# A nanobody against a nuclear transport factor 2 family protein

The target was a nuclear transport factor 2 family protein from Nocardioides, or possibly one domain of it, and the binder was a nanobody (VHH). All structures and outcomes described here were computed, not measured in a laboratory.

Target sequence: MLDDPHQVVVRALDALAADLADGDVVAAAEHFVAWGSIWGDELREEALGSAEVAAYLTHVVRGPHTLRWDVEQSWACRRASQVWFVADADVVLRPRGTDGPSERRAARVSGVLVADGGRWRFELFAGFQAAVLPPLRLVGVSP

Starting nanobody: DVQLVESGGGLVQPGGSLRLSCAASESISGTNPMAWYRQGPGEQRELVAVIFPSGSLLYADSVKGRFTISRDNAKNMVYLLMSNLRPEDTAVYYCNRSIKQPWGQGTQVTVSS

This is the structural model for those sequences.
Amino acid sequence: MLDDPHQVVVRALDALAADLADGDVVAAAEHFVAWGSIWGDELREEALGSAEVAAYLTHVVRGPHTLRWDVEQSWACRRASQVWFVADADVVLRPRGTDGPSERRAARVSGVLVADGGRWRFELFAGFQAAVLPPLRLVGVSP
Amino acid sequence: DVQLVESGGGLVQPGGSLRLSCAASESISGTNPMAWYRQGPGEQRELVAVIFPSGSLLYADSVKGRFTISRDNAKNMVYLLMSNLRPEDTAVYYCNRSIKQPWGQGTQVTVSS
Repeated sequence: MLDDPHQVVVRALDALAADLADGDVVAAAEHFVAWGSIWGDELREEALGSAEVAAYLTHVVRGPHTLRWDVEQSWACRRASQVWFVADADVVLRPRGTDGPSERRAARVSGVLVADGGRWRFELFAGFQAAVLPPLRLVGVSP
Repeated sequence: DVQLVESGGGLVQPGGSLRLSCAASESISGTNPMAWYRQGPGEQRELVAVIFPSGSLLYADSVKGRFTISRDNAKNMVYLLMSNLRPEDTAVYYCNRSIKQPWGQGTQVTVSS
């Protein structure tokens, strides 16, 4: 039986968030296909292809908070080996290395997941909010 | 279950070069990204370089232009060629697929005059 598109989206977001919370940039980048992309919510905030995606994710894991998506509702459909989605979620921000309180911010994320190598991987992820990330120029990695 | 063994470290003078090797216990098909990490004295482990299945490379800014990561899938080897070494490159160097995998013993690189 084919997976429920909503569950595909939730599992993909949860798996990415778990690797990011562990600081595992290499594992986090594997959630994207080689030609995959991340698009932030500001102009010129994009990462295209494996190296730029990994650099972007390095920026995320070096930030002061872990993040995860609590999906409240999604509109997802399956087209062949792809799942297209829009999800309304809370971004849950938790300070790294301290017992500070979690912060929740509403966000809309969207993208395309593709079946690849026995798993679902992002071809496109849109809606990373720049306000929850440190400025990219402060990240110590580059292509 | 792939086991990775680092080698090729040693004592080298500033400006020198060294090539580290990472031997895998079984075939690496080129479908996995491979990475080098390092941990200097009193420091946290940091990512140094990644080679992706696509052939794309990622380097820490502190080593870009001086270090080159490469792989030889036929020999199950990953390499880190380090050039123009500096005292701040002194560290234990590790290769791994991800931080969730067991770490090997690493190989010590010491840059000192």

Residues are numbered sequentially along each chain, not by an antibody convention.

The starting design sat on a mostly helical surface. Its CDR3 faced an acidic patch, where K100 formed salt bridges with target D19, D22 and D24, while S98 and the backbone of I99 hydrogen-bonded to target D24. Nearby, binder P33 and V50 rested on target V26. From CDR2, F52 and L58 covered target S50, A54 and A55. Binder L58, Y59 and K64 also reached the target's C-terminal tail at V141 and S142.

Each new design was built on the best so far, called the reference, and compared with it.

## R97→G

Glycine in place of this CDR3 arginine made predicted binding far weaker, and the starting design remained the reference. R97 had only grazed target V26, yet the mutant had no reliable placement on the target. Lost contact hardly explained this, but the flexibility of glycine may have loosened the loop.

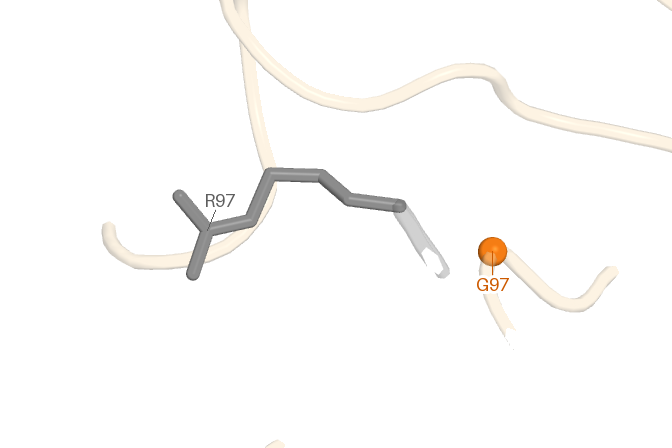
R97→G, with the old side chain gray and the new one orange; target residues, blue in close-ups, are too distant to appear. Dashes in these pictures mark polar contacts in a single prediction; the description keeps to bonds found in a majority of the models.

## P53→K

Predicted affinity fell steeply with lysine at this CDR2 position, and the mutation was dropped. P53 had made no consistent target contact, and the mutant could not be placed with confidence. Proline restricts the backbone, so it may have helped position the neighbouring binder F52.

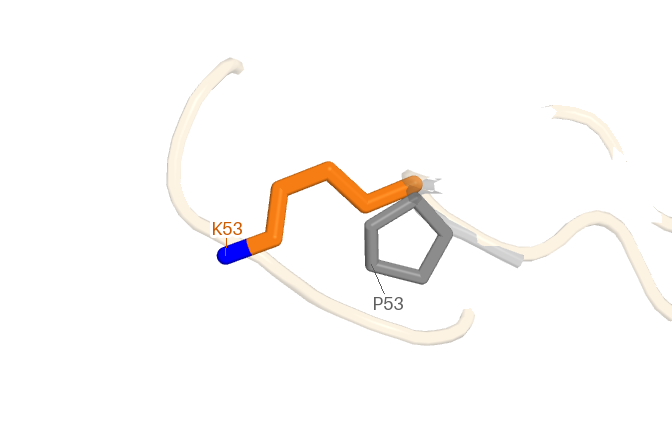
P53→K overlaid on the reference pose, with no target residue near enough to draw.

## K100→R

This conservative CDR3 mutation was predicted to diminish binding and was not kept. The lysine had paired with target D19, D22 and D24, whereas the arginine design had no dependable binding geometry. Positive charge alone was apparently insufficient: lysine's compact ammonium group may have fitted among the carboxylates better than a broad, flat guanidinium.

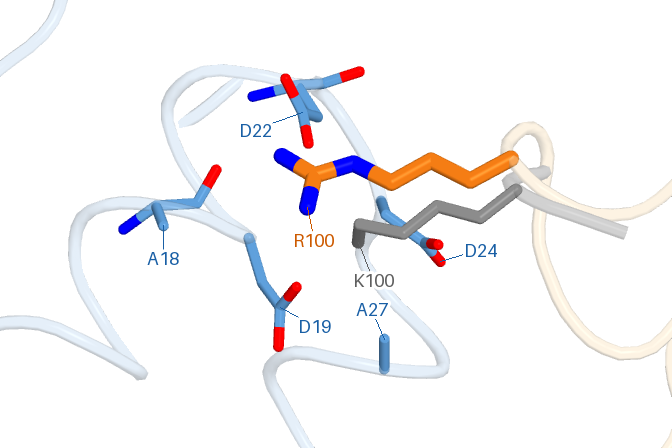
K100→R overlaid on the reference pose, near target D19, D22 and D24.

## R97→N

With asparagine at CDR3 position 97, predicted binding was weaker, leaving the reference unchanged. The arginine's marginal contact with target V26 gave way to an uncertain interface. Both replacements were shorter and uncharged, suggesting that arginine's length or charge mattered beside the acidic patch.

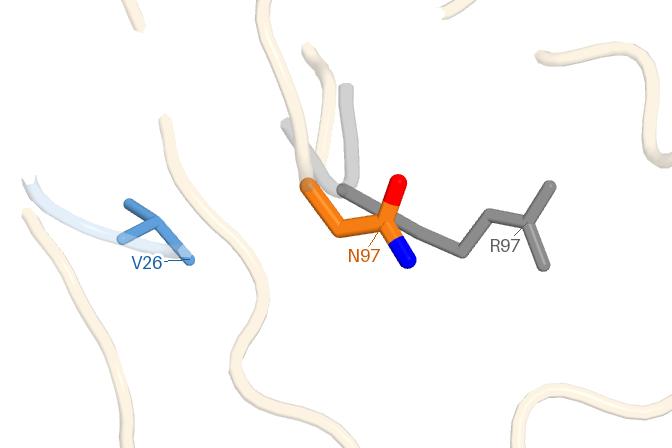
R97→N beside target V26.

## I99→M

Methionine at CDR3 position 99 raised predicted affinity, and this design became the reference. Like isoleucine, it lay against target D24 and hydrogen-bonded to it through the backbone. The differences were in its neighbours: binder S98 exchanged its hydrogen bond to D24 for packing against target V26 and A27, and binder K100 lost its salt bridge to D24. The flexible, unbranched side chain may have let the loop settle more comfortably, despite the lost polar contacts.

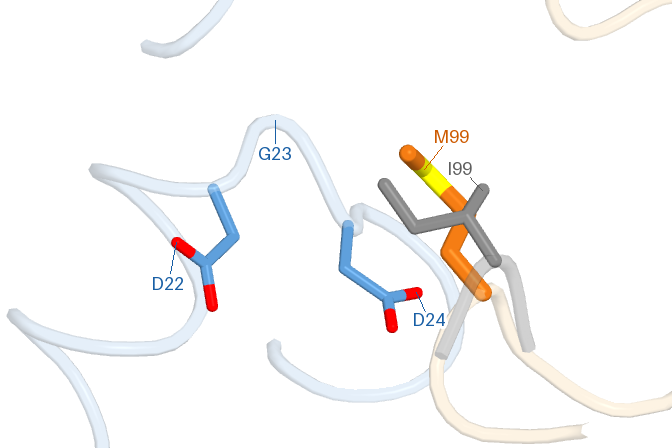
I99→M with target D22, G23 and D24.

## F52→L/S54→K/S56→Y

Together, these CDR2 mutations were predicted to diminish binding greatly, and none was retained. Binder F52 had lain against target S50 and A54, while S54 skimmed target A34 and S50, and S56 skimmed A51. No convincing complex emerged for the mutant. Either losing the aromatic ring or crowding the serine positions could have been responsible.

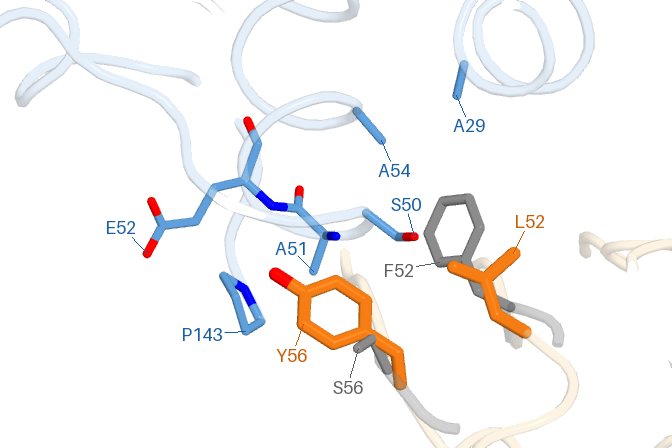
The F52→L/S56→Y mutations overlaid on the reference pose, near target A29, S50, A51 and A54.

## L58→Y

Predicted binding was stronger with tyrosine at CDR2 position 58, which joined M99 in the reference. Leucine had contacted target A54, A55, V141 and S142. Tyrosine kept both alanines, gave up the tail contacts and hydrogen-bonded to target T58. It plausibly suited this helix because its ring could cover small methyl groups while its hydroxyl reached a polar partner.

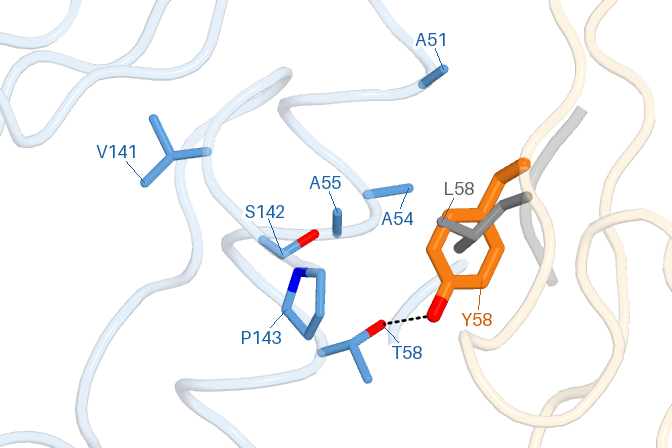
L58→Y with target A54, A55, T58, V141 and S142.

## S54→D

Predicted affinity fell when this CDR2 serine became aspartate, so the reference stood. Serine had brushed target A34 and S50. Aspartate pressed more closely on A34, and binder Y58 gained packing against target T58. These added contacts did not explain the decline, although partly shielding a carboxylate from water may have carried a cost.

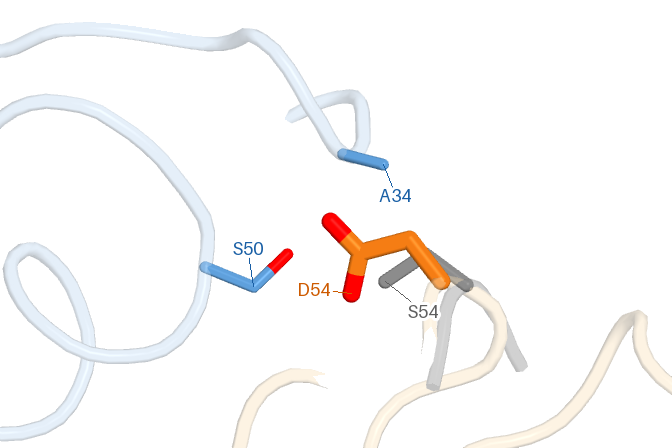
S54→D beside target A34 and S50.

## M99→K

Lysine at CDR3 position 99 gave weaker predicted binding, and methionine stayed. Lysine preserved the packing and backbone hydrogen bond with target D24 and added a hydrogen bond to the backbone of target D22. Binder Y58 again leaned on target T58. Even beside an acidic patch, the new bond may not have repaid the cost of stripping water from a charged group.

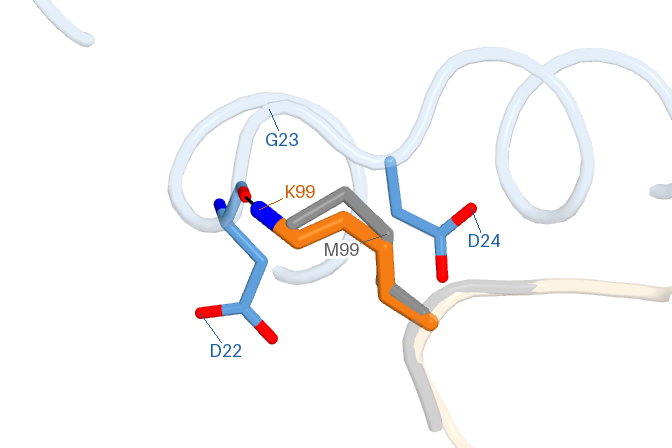
M99→K with target D22, G23 and D24.

## Y58→I

Isoleucine at CDR2 position 58 lowered predicted affinity sharply and was discarded. Tyrosine had covered target A54 and A55 and bonded to T58, but the mutant's position on the target was uncertain. Leucine had held an interface without a hydroxyl, so isoleucine's branching next to the backbone may have compounded the loss of the hydrogen bond.

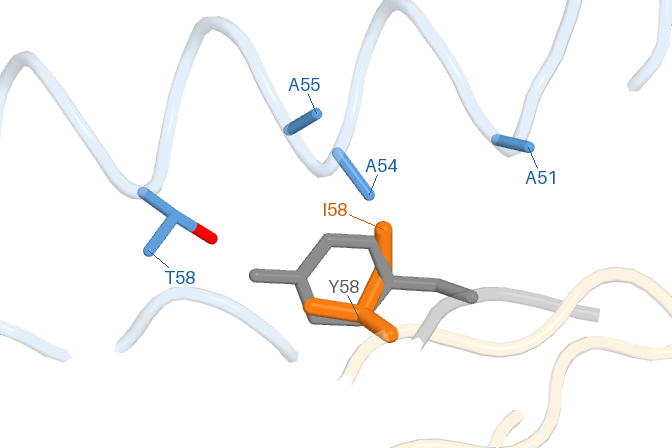
Y58→I with target A51, A54, A55 and T58.

## L57→I/Y58→R/M99→V

This design, altered in CDR2 and CDR3, had much weaker predicted binding and was set aside. In the reference, binder L57 had grazed target A51, Y58 had engaged A54, A55 and T58, and M99 had met D24. The mutant gave no trustworthy arrangement. Arginine may have been ill suited to the alanine surface, and valine restored branching at position 99, but the effects could not be separated.

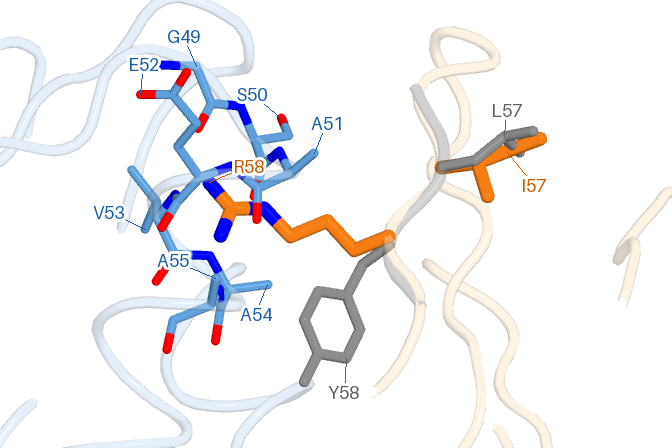
The L57→I/Y58→R mutations overlaid on the reference pose, near target A51, A54 and A55.

## S54→Y

Tyrosine at CDR2 position 54 was predicted to diminish binding severely, and the reference was unchanged. Serine had made only glancing contact with target A34 and S50, and the tyrosine design found no well-defined seat. There may have been too little room for a ring.

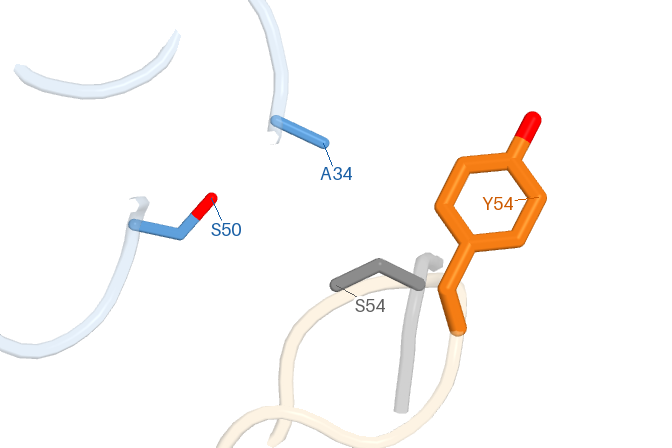
S54→Y beside target A34 and S50.

## P33→R

Predicted binding became far weaker with arginine at this CDR1 position, so proline was retained. P33 had rested on target V26 and E30, whereas the mutant could not be reliably positioned. Although E30 offered a possible charge partner, the site seemed to favor a compact, nonpolar residue.

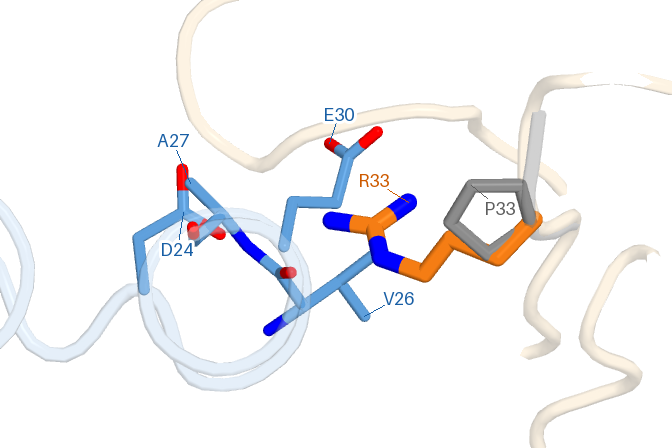
P33→R overlaid on the reference pose, near target D24, V26, A27 and E30.

## G30→S/S54→D/L57→I

Predicted affinity rose with these CDR1 and CDR2 mutations, and all three entered the reference. Binder position 30 had no persistent target contact before or after. Position 54 still brushed target A34 but no longer S50, and position 57 still grazed target A51. Binder Y58 gained packing on target T58, as it also had in two rejected designs.

The contacts therefore left the gain unexplained. Because S54→D alone had been unfavorable, one or both companions presumably offset or altered its effect, perhaps through loop shape.

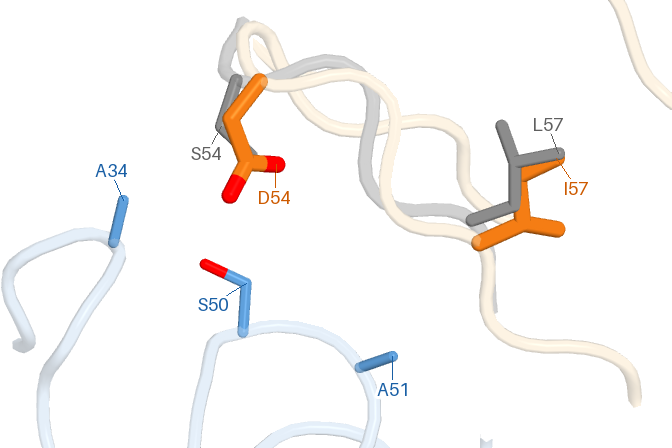
The S54→D/L57→I mutations with target A34, S50 and A51.

## P33→F/F52→I/K100→M

With one mutation in each CDR, predicted affinity fell far below that of the reference, which stayed in place. Binder P33 had contacted target V26 and E30, F52 had covered A29, S50 and A54, and K100 had paired with D19. The mutant's binding mode was unresolved. Added bulk, a lost ring and a lost charge could each have contributed.

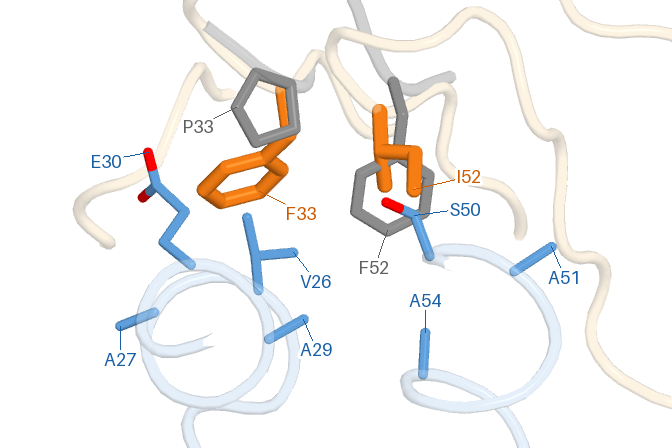
The P33→F/F52→I mutations overlaid on the reference pose, near target V26, A29, E30, S50 and A54.

## The final design: G30→S/S54→D/L57→I/L58→Y/I99→M

The best design carried five mutations. Its interface was modelled with confidence, and its predicted binding was far stronger than that of the starting nanobody.

Final nanobody: DVQLVESGGGLVQPGGSLRLSCAASESISSTNPMAWYRQGPGEQRELVAVIFPDGSIYYADSVKGRFTISRDNAKNMVYLLMSNLRPEDTAVYYCNRSMKQPWGQGTQVTVSS

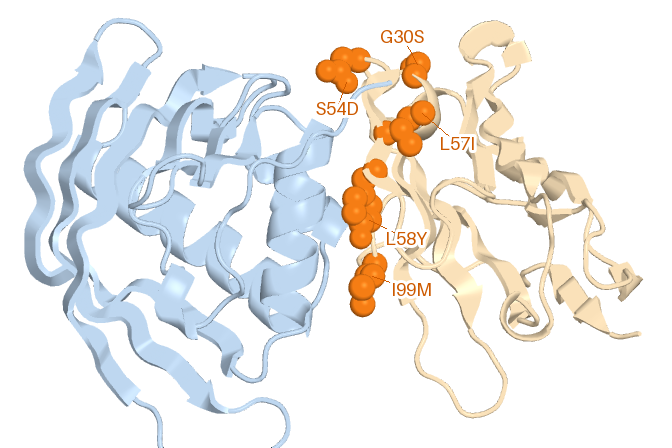
The final complex, with the target pale blue, the binder pale orange and the side chains that differ from the start as orange spheres.

## What this target wants from a binder

At the acidic patch, the predictions favored binder K100 paired with target D19, and methionine at position 99, with its backbone bonded to target D24. Around target V25, V26 and A27, they favored close packing by binder P33, L47, V50 and S98. On the helix bearing target S50, A54 and A55, they favored aromatic rings at binder F52 and Y58, the latter hydrogen-bonding to target T58. The case for F52 was less direct, since it was never mutated alone.

The predictions argued against arginine at binder positions 33 and 100, lysine at 99, isoleucine at 58 and tyrosine at 54. Aspartate at 54 was favored only as part of G30→S/S54→D/L57→I. They also favored keeping binder P53 and R97, which made little or no target contact but may have supported the loops that did.